# Reading a Nanobody Interface One Mutation at a Time

The target is the tail tube protein from Diaporthe, possibly one domain of it: MVKPSNLYAAMASTIQTFFADYDRAPDDGPSVLSNTLTPGCRRYLRPYTFTDALGFPRDFFFNNTAYEAGIASELSVTQTANWTVLFTSIDVQNLKASAFSEYRVSLCGTGEYLVEVSWFWDFTEDGKKIWNIIEVLEPITTLNYSAQAVEIAASGQTC

The binder is a nanobody, which starts as: QVQLQESGGGLVQAGGSLRLSCAASGNLWGILRMGWYRQAPGKERELVASILVNGGTKYADSVKGRFTISRDNAKNTVYLQMNSLKPEDTAVYYCAARLGGYDDDNYTDPSYYNYWGQGTQVTVSS

Structure prediction before any mutation:
């Protein structure tokens, strides 16, 4: 049985691991990004201006397999990347949390991009897994670096 | 938007081989499955082979043992190696891609796929 104080700690630990897994992915492979997720976890991207520009259906989400493949492709053209979490809010009663973060990424042969990202998570009853994610990202910079990543991958350039 | 471009079709004698390529371009983030379909004149489009982004493959019974689907992740290209070709393999071959993450067993249904190539003709002469 998980008491409310233990549940808060479990949710906080899950979030900490969620972000730490991004640091591990280049070395351990992108499958580590699903360590904190249920097998059926759905990852939604927002805002719609971003997903419309990419041609995604509005009900689009990544499952774990699709997300891991996308990260593997992105890592092949990424020189540096890191997340900085500025704050987190945990709603134990509703098994939800949110965070505001900054993603700094440099692709092969580029300068650094800074993308502000807000996160919204839904947790399992024990707080140890995430089953739903809404990722809200700044769309202009993200579209720009995504387009550049596609060009770099097509050219065969490596870091 | 995702663009799919097939190549490698042509005329071949029965018993011969062809290798089809499907190059994907545009925003490829989130592709879950790619596949090859074929359509002979007067027939419905049918699945030939499909491949999950993690490497899992499926084949139509009529091509098992003769056709092999593979993926080059670095080039975002899917290949269909077709060996021991028969006249009944004659068709337009289409590349298709599914974006999104539904865990759905309906991958054989053409409506499952969001993007389609223009097709490449394969003709097997007897």
């Amino acid at each position: 049985m998980v008491k409310p104080s233990n549940l808060y700690a479990a949710m906080a630990s899950t979030i900490q691991t969620f972000f730490a897994d991004y640091d591990r992915a280049p070395d351990d492979g992108p499958s580590v990004l699903s360590n904190t997720l249920t097998p059926g976890c759905r990852r939604y991207l927002r805002p719609y201006t971003f997903t419309d520009a990419l041609g995604f259906p509005r009900d689009f989400f990544f499952n774990n397999t699709a997300y891991e493949a996308g990260i593997a492709s992105e890592l092949s053209v990424t020189q540096t990347a890191n997340w900085t979490v500025l704050f987190t809010s945990i709603d134990v009663q509703n098994l939800k949390a949110s965070a505001f973060s900054e993603y700094r990424v440099s692709l092969c042969g580029t300068g650094e991009y800074l993308v502000e990202v807000s996160w919204f998570w839904d947790f399992t009853e024990d707080g140890k897994k995430i089953w739903n994610i809404i990722e809200v990202l700044e769309p202009i910079t993200t579209l720009n670096y995504s387009a550049q990543a596609v060009e770099i991958a097509a050219s065969g350039q490596t870091c | 938007q995702v663009q799919l471009q097939e190549s490698g079709g042509g005329l071949v004698q029965a018993g011969g081989s062809l290798r089809l390529s499907c190059a994907a371009s545009g925003n490829l983030w989130g592709i879950l499955r790619m596949g090859w379909y074929r359509q002979a004149p007067g027939k419905e489009r049918e699945l030939v082979a499909s491949i999950l982004v993690n490497g899992g493959t499926k084949y139509a019974d009529s091509v098992k043992g003769r056709f092999t689907i593979s993926r080059d992740n670095a080039k975002n290209t899917v290949y269909l190696q077709m060996n021991s070709l028969k006249p009944e393999d004659t068709a337009v071959y289409y590349c298709a891609a599914r974006l999104g993450g539904y865990d759905d067993d309906n991958y054989t249904d053409p409506s499952y796929y969001n993007y389609w190539g223009q097709g490449t003709q394969v003709t097997v002469s007897s």

The site is a largely greasy surface on the target. Its loops supply G55, F56, P57, F60, F61, F62 and N63, its helices F50, L54, T65, A66, A69 and G70, and its strands R42 and L45. So there are many aromatic rings, with one positive charge at R42.

Structures and outcomes alike are computed here; nothing has been measured. The model cannot place the starting nanobody on the target with confidence, so its early contacts are unknown. Residues are numbered sequentially along each chain, not by an antibody scheme. Each variant is compared with the running best, which at first is the starting design.

## 1. W29F

Problem: W29 sits in CDR1, the binder's first binding loop. Can a smaller aromatic ring, phenylalanine, replace tryptophan?

Solution: The variant ranks lower in the predictions, and the starting design remains the running best. Neither version has a trustworthy pose, so contacts cannot explain the drop. Phenylalanine stays aromatic but offers less surface, which may matter.

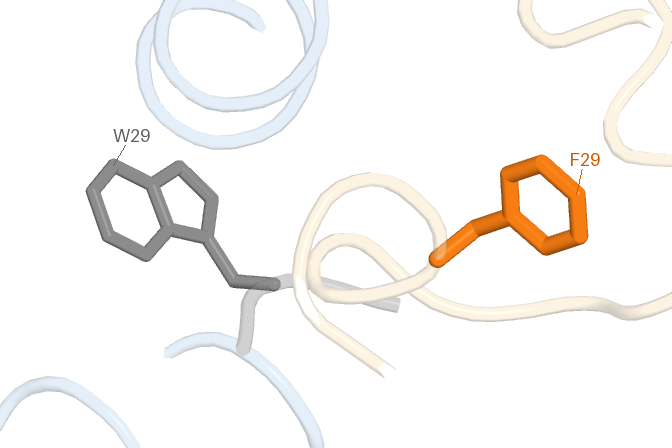
W29F with the old side chain in gray and the new one in orange, the old binder laid onto the new pose; no target residue, which would be blue, is close enough to be drawn. These views use one predicted model apiece and draw its polar contacts as dashes; the text goes by what most predictions agree on, which may be fewer bonds.

## 2. V53Q

Problem: V53 is a small greasy residue in the binder's CDR2. What happens when V53Q makes it longer and polar?

Solution: V53Q is predicted to weaken binding, and it is not carried forward. The model is unsure of the pose before and after. A polar side chain may simply suit a greasy surface less well.

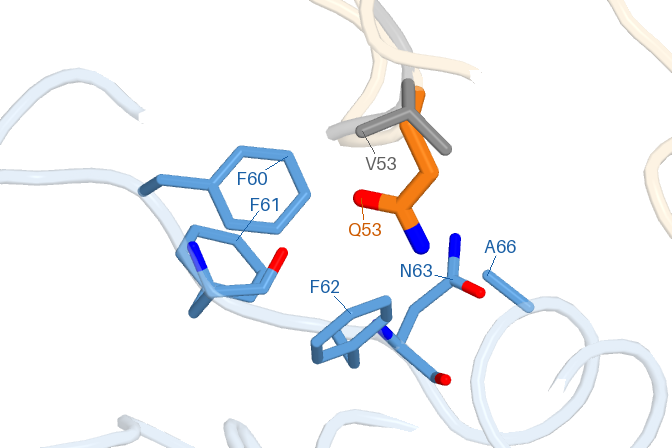
V53Q, the old binder laid onto the new pose, with target residues F60, F61, F62, N63 and A66.

## 3. G30R

Problem: G30, in CDR1, has no side chain. Does G30R, which adds a long, positively charged one, help?

Solution: It scores below the running best, which stays unchanged. With no reliable contacts on either side, the cause is open; the added bulk, the charge or both could be at fault.

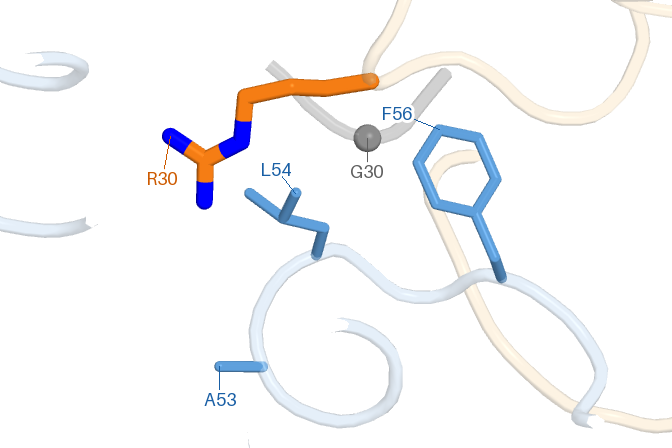
G30R, the old binder laid onto the new pose, with target residues A53, L54 and F56.

## 4. N27D

Problem: N27 is a neutral polar residue in CDR1. How does the binder fare when N27D gives it a negative charge at nearly the same size?

Solution: The modelled interaction gets weaker, and N27 is kept. Again neither pose can be trusted. Since size hardly changes, the new charge is a reasonable suspect, though not a proven one.

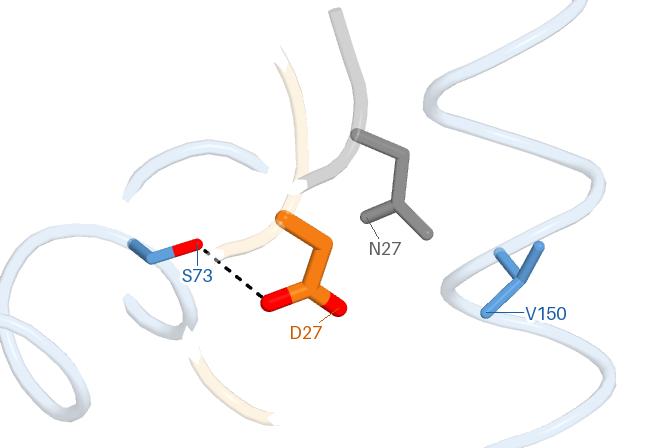
N27D, the old binder laid onto the new pose, with target residues S73 and V150.

## 5. N54S

Problem: N54 lies in CDR2, beside V53. Is N54S, a shorter polar residue, an acceptable swap?

Solution: No: the variant ranks lower by prediction, and the mutation is dropped. The contacts are too uncertain to say why. Serine keeps some polarity but reaches less far, which may cost something.

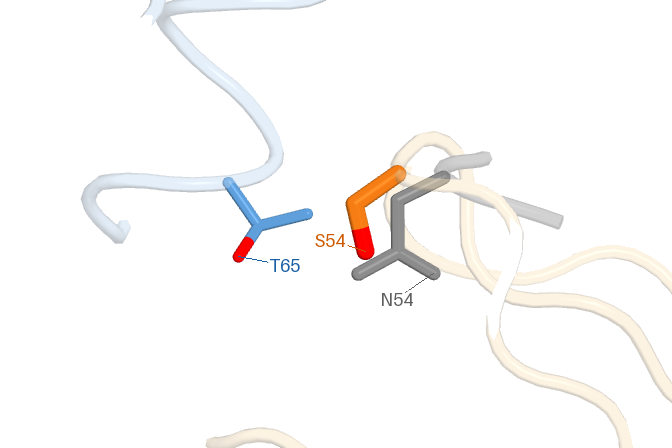
N54S, with target residue T65.

## 6. Y102D

Problem: Y102 sits in CDR3, the binder's third loop. What does Y102D do, trading a large aromatic ring for a small acid?

Solution: Y102D is predicted to strengthen binding and becomes the running best. The old tyrosine had no dependable contacts to compare. The new aspartate forms a salt bridge with the target's R42 and packs against its F61. Opposite charges attract, which probably accounts for part of the gain.

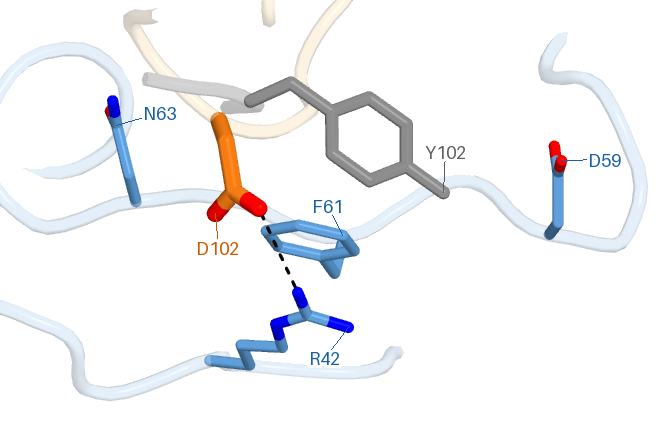
Y102D, with target residues R42, D59, F61 and N63.

## 7. T108R

Problem: T108 is also in CDR3, but it makes no steady contact with the target. Can T108R, longer and positively charged, find a partner?

Solution: The mutation is predicted to be tolerated, scoring about level, so the running best stays as it was. Arginine makes no steady target contact either, which fits the flat result.

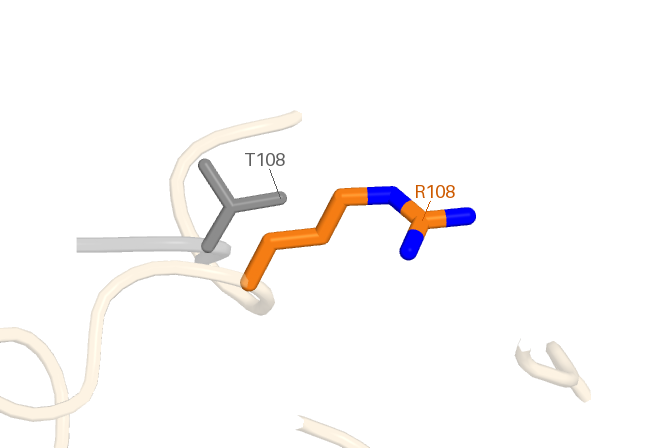
T108R, with no target residue close enough to be drawn.

## 8. W29F

Problem: W29F returns, now alongside D102. The binder's W29 packs against the target's F62, Y67, G70 and I71. Does phenylalanine do the same job in this setting?

Solution: The variant falls far below the running best, and W29 stays. The confident pose is lost, so no contacts can be credited to F29. Tryptophan's larger aromatic surface seems to suit this greasy patch better.

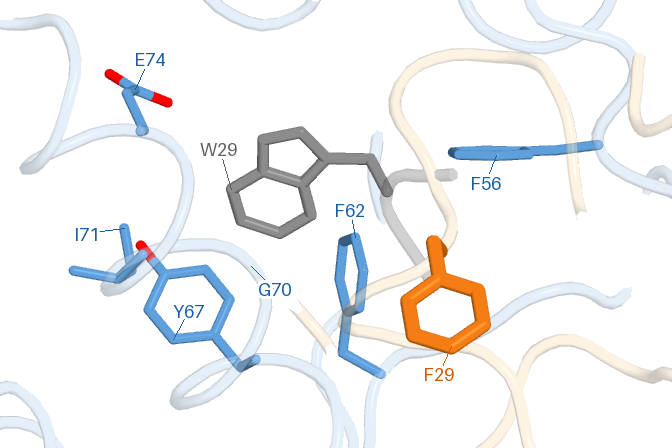
W29F, the variant laid onto the earlier design's pose, with target residues F56, F62, Y67, G70, I71 and E74.

## 9. D102F

Problem: D102 pairs with the target's R42 and rests on F61. Would D102F, all ring and no charge, do better beside that phenylalanine?

Solution: D102F is predicted to weaken binding, so D102 is retained. The model no longer settles on a pose. Phenylalanine cannot form the salt bridge, and that loss is a likely contributor.

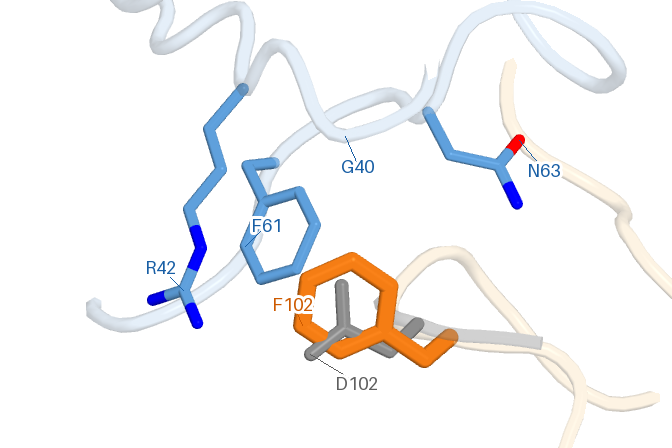
D102F, with target residues G40, R42, F61 and N63.

## 10. G30L

Problem: The binder's G30 makes only slight contact with the target's F60, F62 and A66. Does G30L, with a greasy side chain, make more of them?

Solution: The variant ranks lower by prediction and is set aside. L30 does pack against F56 and F62, but W29 loses Y67 and I71, and L32 loses T65. Leucine's bulk may be awkward here, even though its chemistry matches the surface.

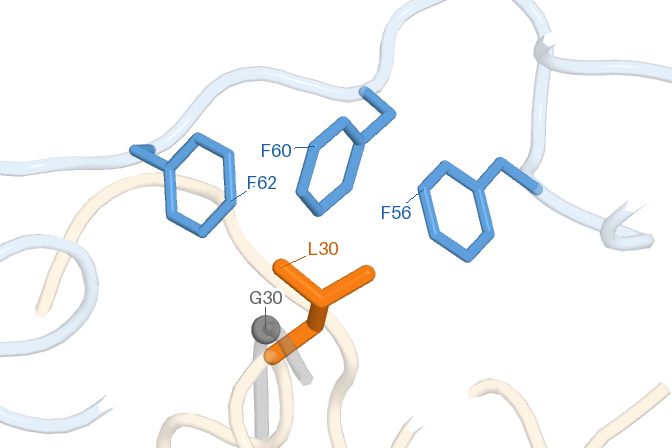
G30L, with target residues F56, F60 and F62.

## 11. G30A

Problem: G30A adds just one methyl group at the same CDR1 position. Is that a better size?

Solution: It scores about the same as the running best, which is left in place. A30 packs against the target's F56, F60 and F62, and N27 gains L54. W29 and L32 lose the same contacts as with leucine, so those losses alone do not explain leucine's drop. Small size is probably what makes alanine acceptable.

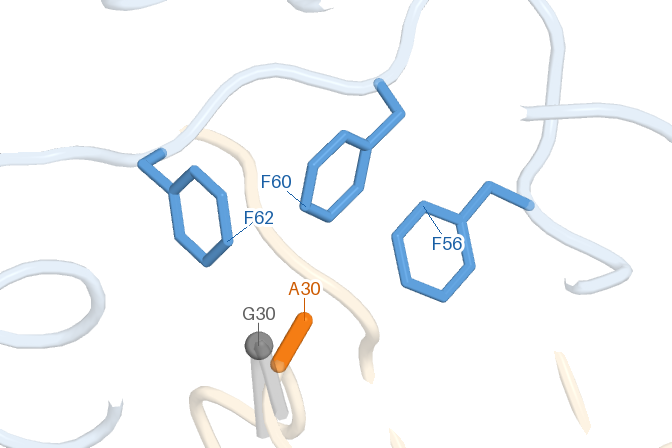
G30A, with target residues F56, F60 and F62.

## 12. D102S

Problem: D102S keeps position 102 small and polar but removes the charge. Is polarity enough?

Solution: It is not, by prediction: the modelled interaction gets weaker, and D102 remains. The salt bridge to the target's R42 disappears, and S102 only grazes F61 and N63. This points to the negative charge, rather than small size alone, as the useful feature.

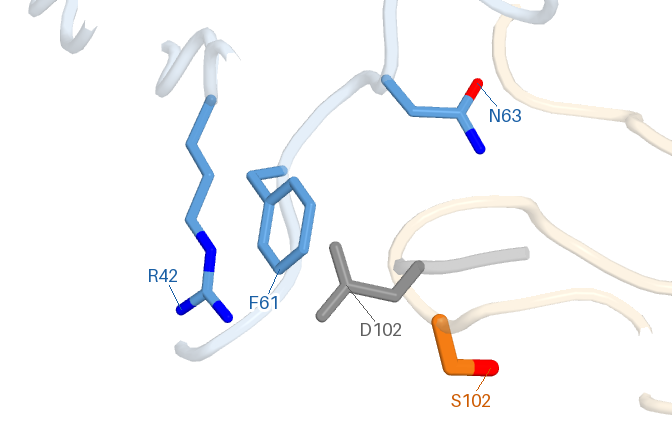
D102S, with target residues R42, F61 and N63.

## 13. L28T

Problem: L28 sits in CDR1 without steady target contact. What follows from L28T, which swaps a greasy residue for a polar one?

Solution: L28T is predicted to be advantageous and is carried forward as the new running best. T28 makes no steady contact itself, so any benefit is indirect. Nearby, N27's side chain now hydrogen-bonds to the backbone of the target's L54, while W29 gives up Y67 and I71 for L45 and F50. Whether that shift causes the gain is uncertain.

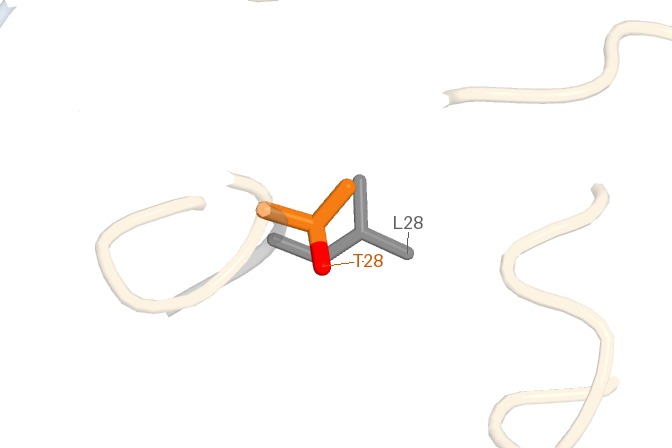
L28T, with no target residue close enough to be drawn.

## 14. G101M

Problem: G101, in CDR3, uses its backbone to hydrogen-bond with the target's F61 and N63. Can G101M add a greasy side chain there?

Solution: The mutation is predicted to be strongly damaging, and G101 stays. The confident pose vanishes. Methionine's bulk may not fit where the binder's backbone runs so close to the target.

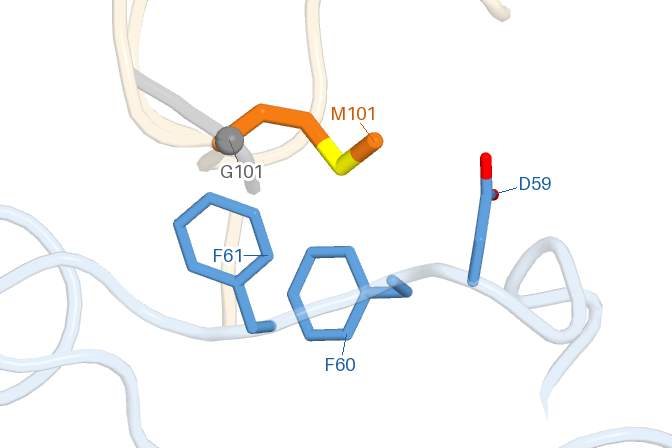
G101M, with target residues D59, F60 and F61.

## 15. N27T

Problem: N27 now packs against the target's L54 and hydrogen-bonds to its backbone. Can N27T, another neutral polar residue, replace it?

Solution: The predicted ranking barely moves, so N27 is kept. T27 preserves both contacts with L54, which fits the level result, although L32 loses its packing on T65 and A66.

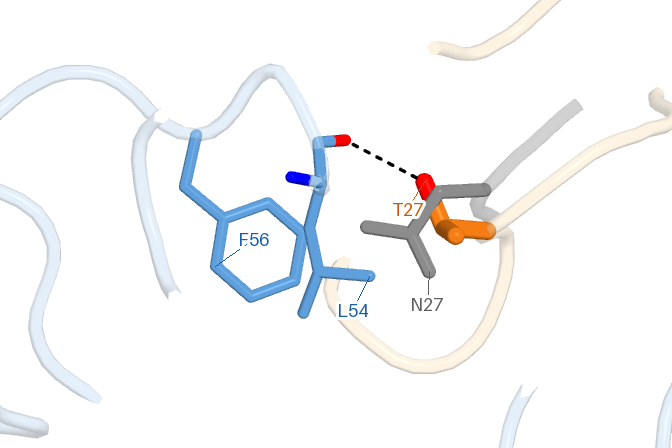
N27T, with target residues L54 and F56.

## 16. D102Y

Problem: D102Y restores the starting tyrosine, this time with T28 present. Is the acid still needed?

Solution: Apparently so: the variant ranks far lower in the predictions, and D102 is kept. The salt bridge to the target's R42 goes, along with any confident pose. As with phenylalanine and serine, the missing negative charge is the likeliest common factor.

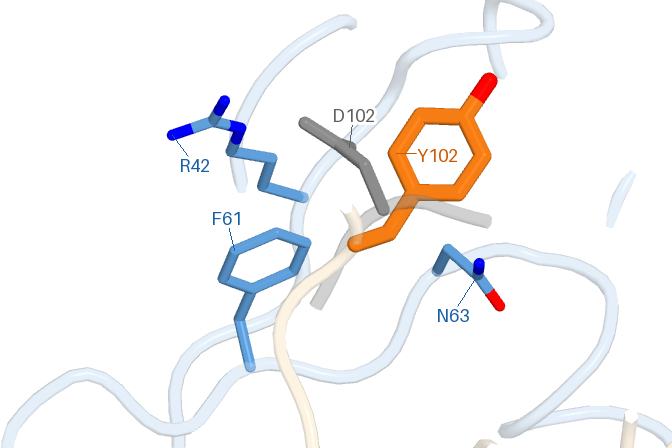
D102Y, with target residues R42, F61 and N63.

## 17. G101V

Problem: G101V tries a shorter greasy side chain than methionine at the same position. Is it small enough?

Solution: It too scores far below the running best in the predictions, and glycine stays. No confident pose survives, so the backbone bonds to the target's F61 and N63 can no longer be relied on. Both results suggest little room for a side chain here.

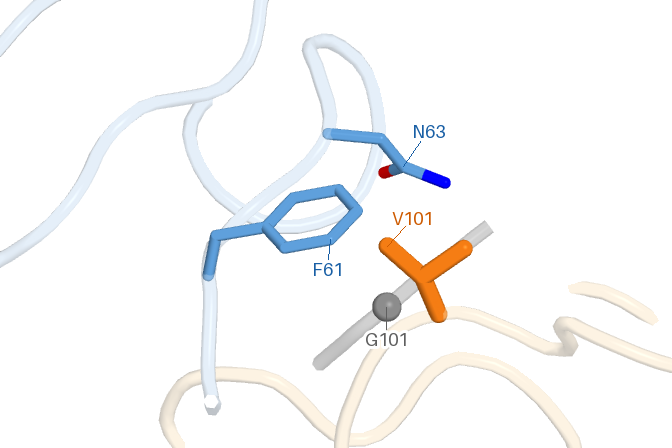
G101V, with target residues F61 and N63.

## 18. G100S

Problem: Next door, G100 only brushes the target's F60 and F61. What does G100S, a small polar side chain, bring?

Solution: G100S is predicted to strengthen binding and becomes the running best. S100 packs on F60, and its side chain hydrogen-bonds to the backbone of F61 and N63. There are costs: G101 loses its backbone bond with F61, Y115 its bond to G55, and L32 its packing on A66. Serine's small hydroxyl group, which glycine lacks, plausibly outweighs them.

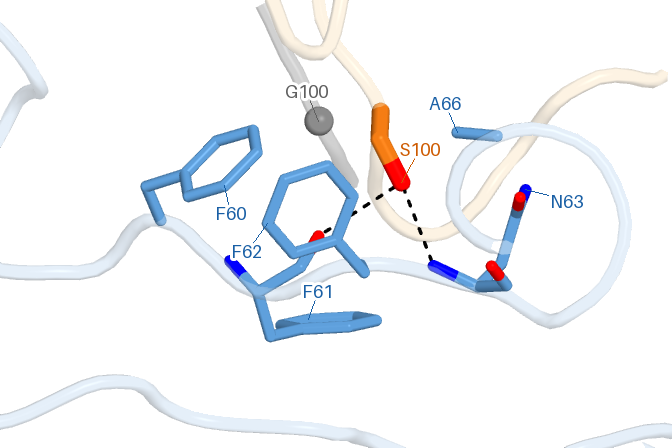
G100S, with target residues F60, F61, F62, N63 and A66.

## The final design

The overall best is this last variant, carrying Y102D, L28T and G100S. It ranks far above the starting design, and the model now places it confidently, though real binding remains untested. Its sequence is: QVQLQESGGGLVQAGGSLRLSCAASGNTWGILRMGWYRQAPGKERELVASILVNGGTKYADSVKGRFTISRDNAKNTVYLQMNSLKPEDTAVYYCAARLSGDDDDNYTDPSYYNYWGQGTQVTVSS

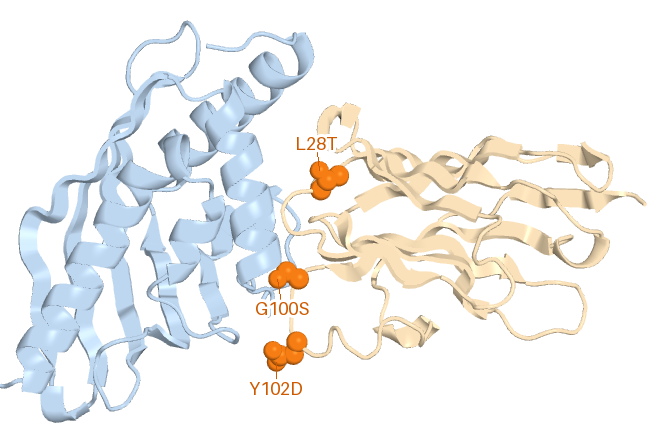
The whole final complex, with the target in pale blue, the binder in pale orange and the side chains that differ from the start as orange spheres.

## What this target wants from a binder

The predictions favor a broad aromatic residue at 29. W29 packs among the target's L45, F50, L54, F56 and F62, and phenylalanine fell short both times. Beside it, position 27 favors a neutral polar side chain that can reach L54: asparagine and threonine score alike, while aspartate did worse, though in the unplaced starting design. Position 30 should stay small, since alanine is tolerated but leucine and arginine are not. Threonine is preferred over leucine at 28, for reasons the contacts leave unclear.

In CDR3, position 102 calls for a negative charge facing the target's R42; tyrosine, phenylalanine and serine all rank lower. Serine suits 100, where it reaches the loop backbone at F61 and N63, whereas 101 is best left as glycine. L99 adds greasy packing on P57 and F60, although no substitution tested it.

In CDR2, V53 packs on T65 and A69, and N54 on T65. Keeping both is the safer choice, but the evidence is thin, as each was tested once, before there was a confident pose. Above all, the predictions advise against bulk at 30 and 101, and against giving up the acid at 102.